# Fitting a helical minibinder to a bacterial EthD domain

The site on this bacterial EthD domain-containing protein posed a problem of mixed chemistry. A binder had to cover nonpolar side chains spread over helices, strands and loops, while accommodating exposed backbone and several charged residues nearby.

Target sequence: MARALFLVLSNPADGRDDEYNKWYDEVHIRDVCEVPGVVSAQRYQVRPDVPPADVLPADGEAGDGRLPQRHLAVYELDDDPAKVFGEFITRVGDGRLPLSDTLDMSSVVMSVWEPGARWPA

Starting 70-residue minibinder: NKSEEDELRKRILMQLIKMFIREVFKDDDEAEELLYKLKNMKNPKELLKFFKEIAKEFFGFFPDDEEDDD

Folding the sequences together gives this model.
Amino acid sequence: MARALFLVLSNPADGRDDEYNKWYDEVHIRDVCEVPGVVSAQRYQVRPDVPPADVLPADGEAGDGRLPQRHLAVYELDDDPAKVFGEFITRVGDGRLPLSDTLDMSSVVMSVWEPGARWPA
Amino acid sequence: NKSEEDELRKRILMQLIKMFIREVFKDDDEAEELLYKLKNMKNPKELLKFFKEIAKEFFGFFPDDEEDDD
């Protein structure tokens, strides 16, 4: 079966970008990948220059569609996403998966995506 | 910083459990009842216990063995 994805958008706490990225890169994605059913992690950073500003409203007002988060983590899952997510919650709750205070929790958005069509096949 | 860590963990857990409830429960009435109970939880241990009860009772995908006792 093709793999589902667990996507996490987030920002660092104000002024703590370097600490956040270091923790995320060196600790966090490995901790998440220890959760049974998480098989890989890939981080991404927004390119605010793409699409170019001249195809968007000049001041970024209503309707420009930009997300407030600058960072995305993509995790591939090879088990039932509800089961994997439940185990992730358990490890956060019992302290096996500690989170850093450099993460702005109010920024966090999570979603699960099921695979659809693929090209090339 | 223990009280700050507990508050951070509580906020994280509440957000994660909300996502779990929304992902798993399609019936708005059932989800809303669980979300209401969730709002009344005070600490990370209560939140985790509540989550385990929902997951076990409704779906049976948390094993009820002794190794999974947080």

All structures and binding effects described here were computed, and only experiments could confirm them.

At the start, the binder's first helix supplied most of the interface, reaching from target F85 and I89 to M105 and M110. Its third helix rested along the target helix running from K83 to G93. Each step changed the working design, meaning the best one so far, and was compared with it.

## 1. R9K and M19L

Together, R9K and M19L came out far ahead in the prediction. Binder R9 had rested on target G93, whereas K9 only grazed V92 and G93. L19 kept methionine's partners, target F85 and M110, and may have filled that space with less flexibility. Elsewhere, binder R11, I12 and I17 gained contacts while L13 and L16 lost some. Neither change could be credited alone, and both entered the working design.

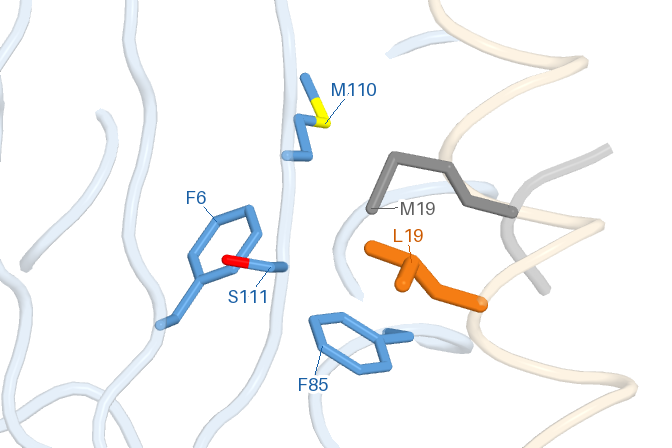
M19L, with the old side chain in gray, the new one in orange, and target F6, F85, M110 and S111 in blue. Dashes in these pictures mark polar contacts in a single prediction; the discussion ignores those that don't recur across predictions.

## 2. Q15K

Q15K was predicted to impair binding and was dropped. The glutamine, in the first helix, had hydrogen-bonded to the backbone of target V108 and M110, while lysine merely brushed M105 and S106. An amide can both donate and accept hydrogen bonds, which probably suited this backbone better than a charged donor did.

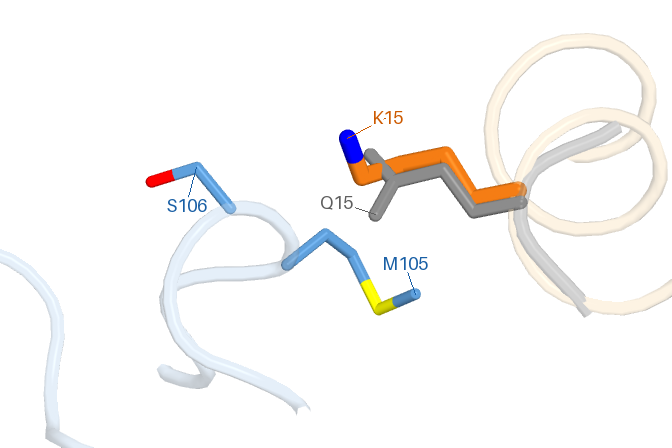
Q15K near target M105 and S106, with the old binder overlaid on the new pose.

## 3. L16F and F59L

With L16F and F59L, the binder was far less likely to bind, by the model. Binder L16 had nestled against target F88, I89 and M110, while F59, in the third helix, had scarcely reached target A82. The variant could not be placed reliably. Crowding by the new ring was plausible, though the changes were not separated.

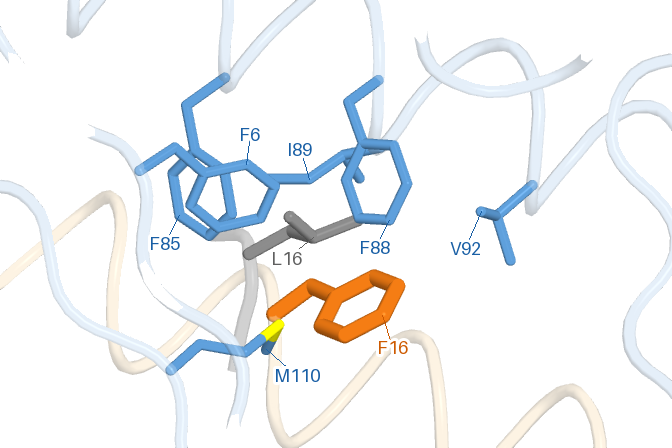
L16F among target F6, F85, F88, I89, V92 and M110.

## 4. D70Q

D70Q left predicted affinity about the same and was not kept. Neither side chain made lasting contact from the binder's last position, so its charge apparently mattered little.

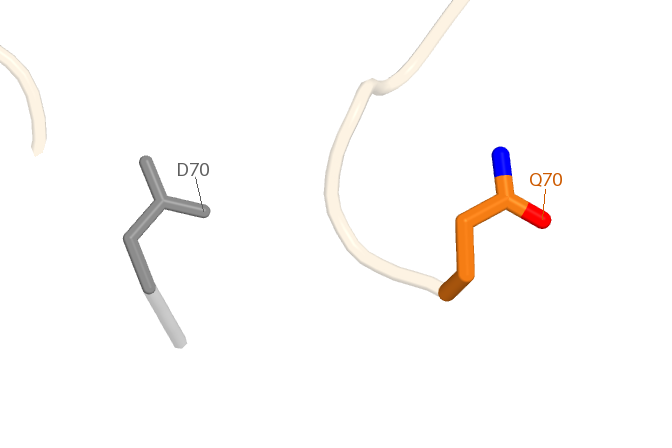
D70Q, with the old binder overlaid on the new pose and no target residue near enough to draw.

## 5. L16K

The predicted effect of L16K was strongly negative. Leucine had lain against target F88, I89 and M110, but with lysine no dependable binding arrangement emerged. Burying a charge among those nonpolar residues would probably have stripped away its water without supplying a partner.

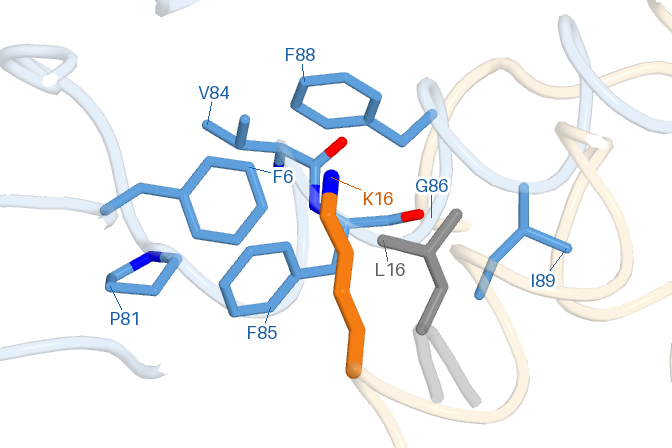
L16K overlaid on the earlier pose, near target residues including F6, F85, F88 and I89.

## 6. L19V and E23N

L19V with E23N fell far behind in the prediction, and the binder's placement became uncertain. Binder E23 had sat near the like charges of target D80 and E114, but had also leaned on P81, A82 and F85. Shortening it along with L19, which touched target F85 and M110, may have cost more packing than charge relief could repay.

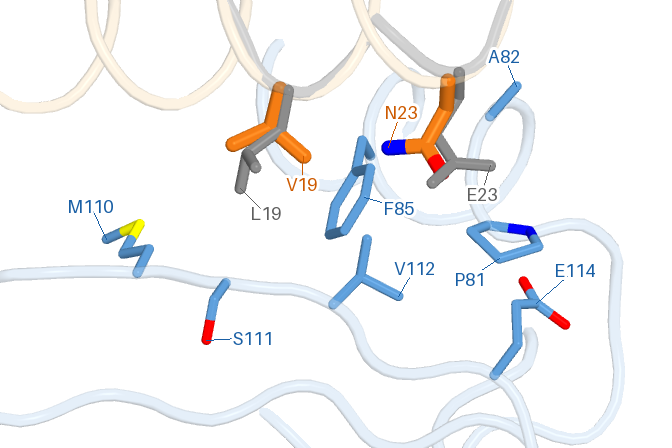
L19V and E23N overlaid on the earlier pose, near target residues including P81, A82, F85, M110 and E114.

## 7. L8M

L8M was predicted to improve binding. Early in the first helix, leucine had contacted only target M105. Methionine kept that partner and added L99, S100 and D101, suggesting that its longer, flexible chain could follow this target loop. Binder F58 also gained contact with target K83. M8 joined K9 and L19 in the working design.

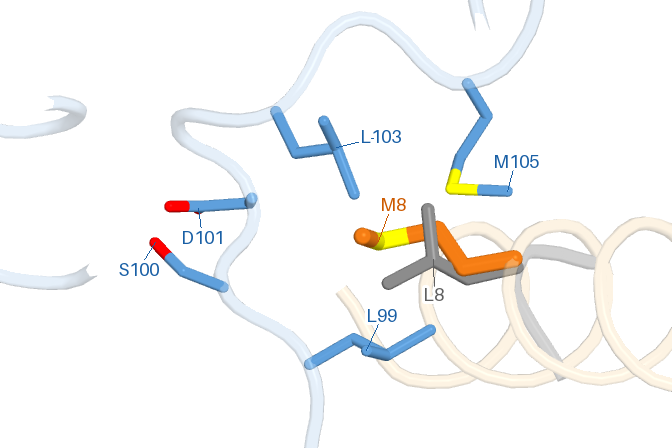
L8M beside target L99, S100, D101, L103 and M105.

## 8. I12M and F20Y

Predicted affinity was much lower with I12M and F20Y, both in the first helix. Binder M12 retained target L99 and M105 but lost M110. Y20 kept phenylalanine's contacts with target A82, G86 and I89 and added F85. These modest differences did not explain so large a drop or show which change caused it.

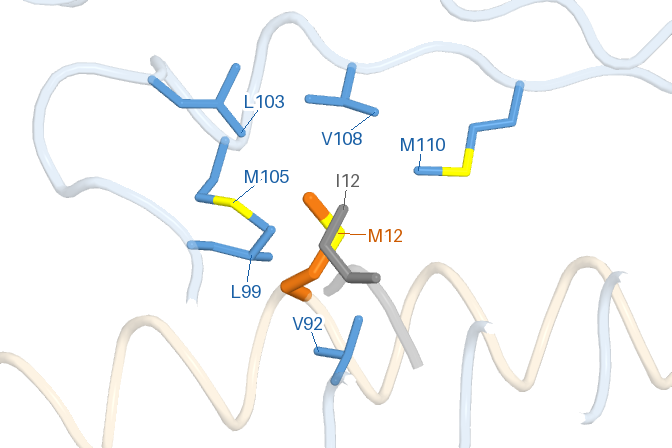
I12M among target V92, L99, L103, M105, V108 and M110.

## 9. S3A and L48M

S3A with L48M came out level in the prediction, and neither was kept. Binder position 3 had no stable contact before or after. In the third helix, M48 added target I89 to leucine's contact with G93, a reminder that an extra contact need not bring a gain.

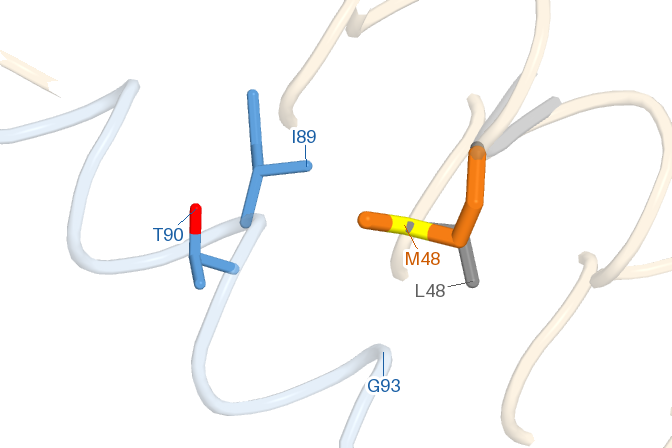
L48M beside target I89, T90 and G93.

## 10. K26A

K26A made binding far less likely, by the model. Neither residue at this binder loop position held on to the target, yet the binder shifted. Its R11 and I12 lost target M105 and M110 respectively, while its K9 and L13 gained target G93. Direct contacts offered no explanation, although lysine might have supported the binder's own shape.

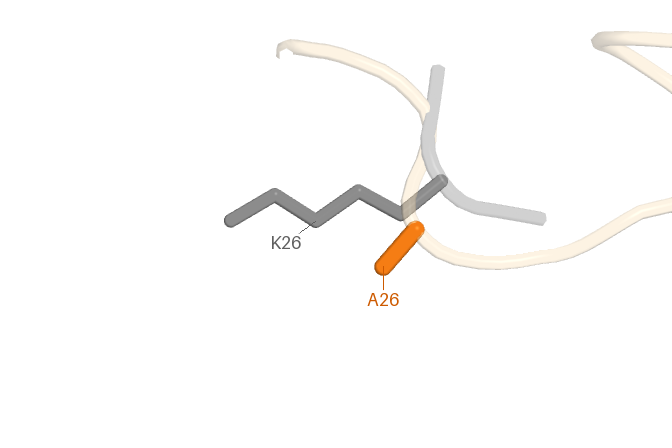
K26A, with the old binder overlaid on the new pose and no target residue within drawing range.

## 11. I12M and L47A

The predicted effect of I12M with L47A was neutral, so the working design stayed. Binder M12 kept target L99, M105 and M110 and also reached V92, while binder Q15 lost its hydrogen bond to target M110. Position 47, in the third helix, had no regular target partner in either form.

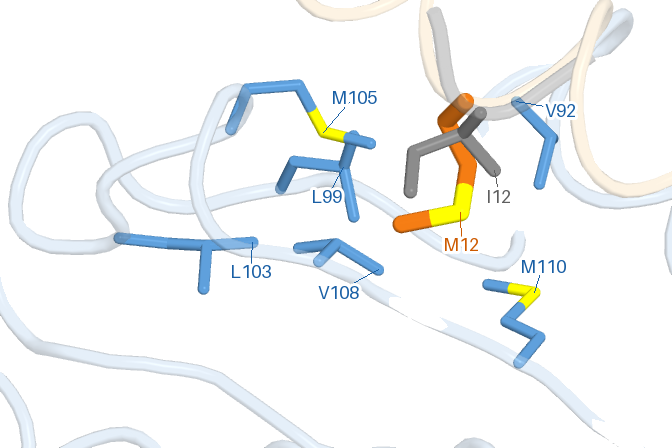
I12M with target V92, L99, L103, M105, V108 and M110.

## 12. F20Y and P63V

F20Y with P63V was predicted to impair binding severely. Tyrosine held target A82 and I89 but lost G86, and binder loop position 63 made no sustained contact either way. F20Y had now appeared in two losing pairs, though replacing proline could also have altered the loop.

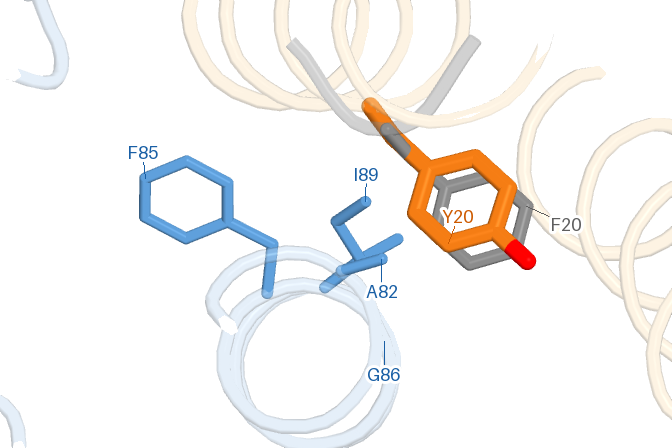
F20Y beside target A82, F85, G86 and I89.

## 13. K9H and F20M

The combination of K9H and F20M came out far behind in the prediction, without a trustworthy bound structure. Binder K9 had only skimmed target V92 and G93, whereas F20 had covered A82, G86 and I89. Losing the flat ring seemed the likelier cause, but this step did not isolate it.

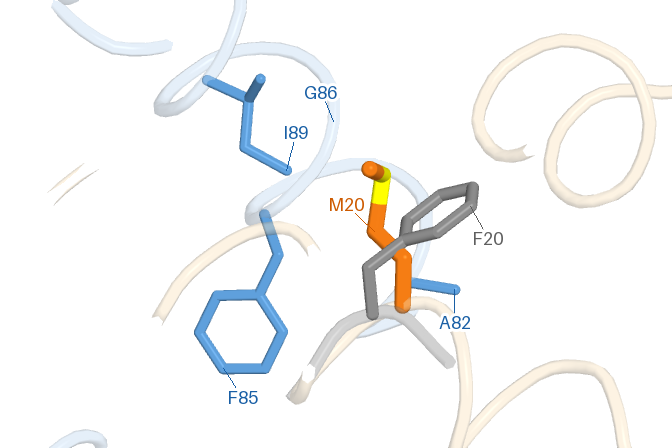
F20M overlaid on the earlier pose, with target A82, F85, G86 and I89.

## 14. F20Y

F20Y alone gave much lower predicted affinity. The ring again kept target A82 and I89 while losing G86, and binder I12 and Q15 lost, respectively, packing and a hydrogen bond with target M110. The added hydroxyl probably fitted poorly against this nonpolar helix face. This change could thus have accounted for the losses in steps 8 and 12.

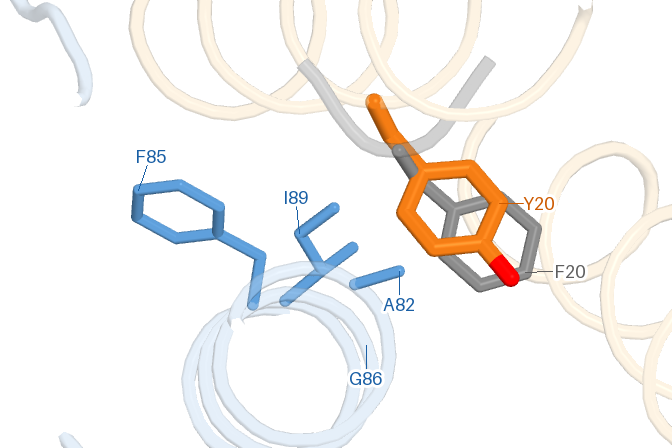
F20Y with target A82, F85, G86 and I89.

## 15. I17K

By the model, I17K left the binder far less likely to bind. This first-helix isoleucine had touched target I89, and the lysine variant had no convincing placement. As at binder position 16, a charge seemed ill suited to the nonpolar surface around that target residue.

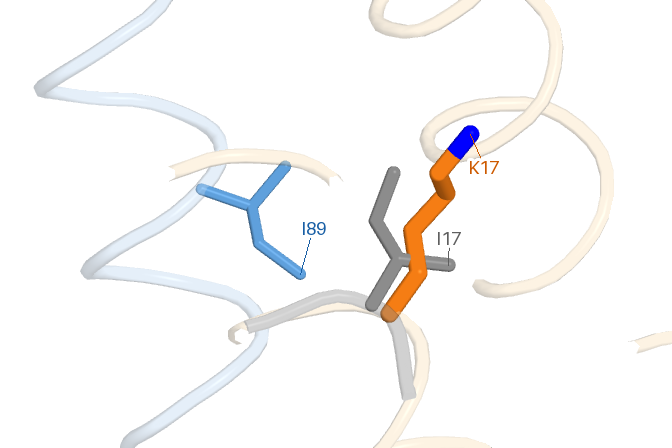
I17K overlaid on the earlier pose, beside target I89.

## 16. Q15R

Q15R had a strongly negative predicted effect. Arginine preserved the hydrogen bond to the backbone of target V108, but lost the one to M110 and the packing on both. The binder moved, and its M8 left target L99 and S100. Together with Q15K, this suggested that long, positive side chains could not sit as glutamine had.

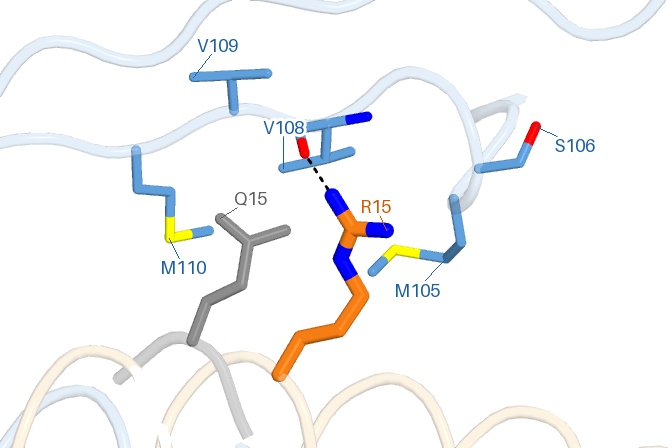
Q15R near target M105, S106, V108, V109 and M110.

## 17. L19F and F62D

Predicted affinity dropped sharply with L19F and F62D. Binder F19 retained target F85 and M110 and added S111, while loop position 62 lost its faint contact with target D80. The binder shifted, separating its M8 from target S100 and M105. The larger ring may have displaced the helix, or the new aspartate may have been repelled by target D80.

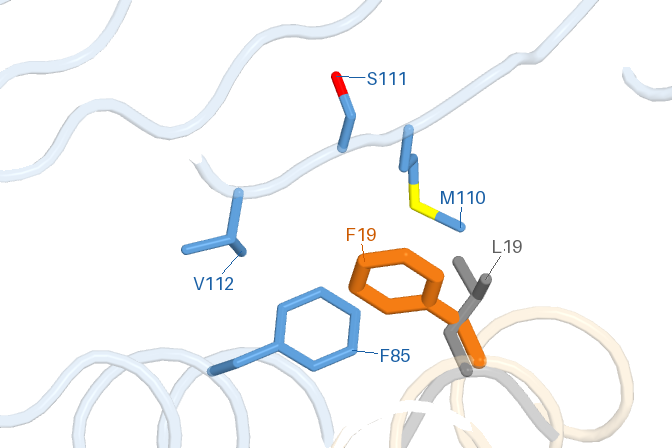
L19F near target F85, M110, S111 and V112, with the old binder overlaid on the new pose.

## 18. I12M

On its own, I12M left predicted affinity essentially unchanged and was not adopted. Methionine added target V92 to isoleucine's partners L99, M105 and M110, while binder Q15 again lost its bond to target M110. Gain and loss may have cancelled, and the result pointed further to F20Y as the trouble in step 8.

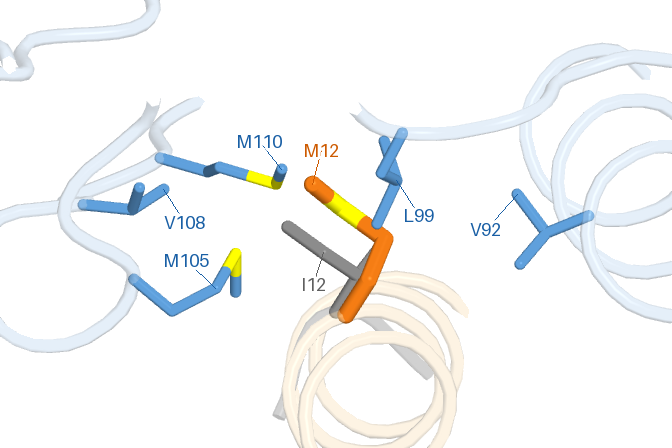
I12M beside target V92, L99, M105, V108 and M110.

## 19. L19I and F51W

L19I with F51W was predicted to impair binding greatly. Binder I19 kept target F85 but lost M110. In the third helix, W51 retained target G86 and I89 and added packing and a hydrogen bond with T90. However, the binder moved, and its M8 lost target L99, S100 and M105. Either the altered branching or the bulkier ring could have caused that shift.

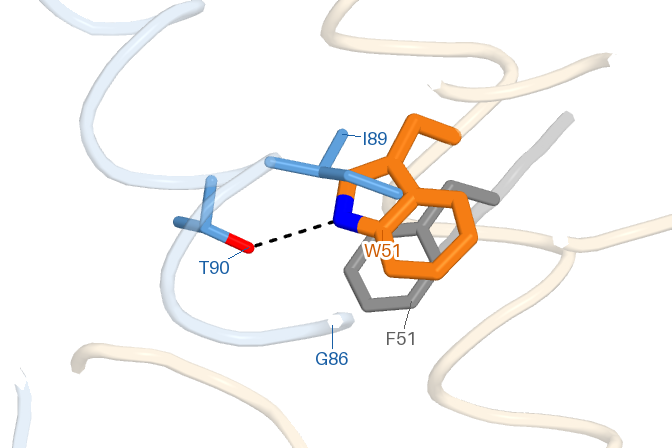
F51W beside target G86, I89 and T90.

## What the target wanted from a binder

The best design, from step 7, carried L8M, R9K and M19L. It came out far ahead of the start in the prediction, with a confidently modelled interface.

Final sequence: NKSEEDEMKKRILMQLIKLFIREVFKDDDEAEELLYKLKNMKNPKELLKFFKEIAKEFFGFFPDDEEDDD

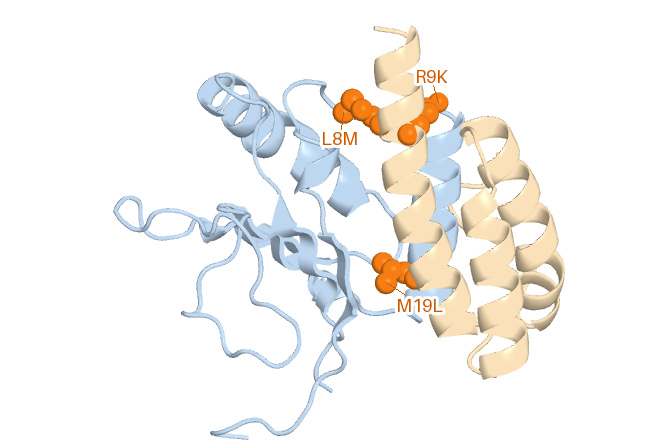
The final complex, with the target in pale blue, the binder in pale orange, and side chains changed from the start as orange spheres.

The predictions favored a largely nonpolar face on the binder's first helix. Methionine at position 8 reached target L99 to D101, and isoleucine or methionine at 12 covered target L99, M105 and M110. Binder L16, I17 and F20 gathered around target I89, supported by F51 from the third helix. Leucine fared best at 19, against target F85 and M110, although that position was only ever changed alongside another. At 15, the predictions preferred a neutral glutamine bonded to the target backbone.

They disfavored positive charges at binder positions 15, 16 and 17, tyrosine at 20, and alanine in place of loop residue K26. Larger aromatic side chains at 16, 19 or 51 also warranted caution, though each was tested only in a pair. Overall, the predictions favored extending a side chain's reach while leaving the binder seated where it was.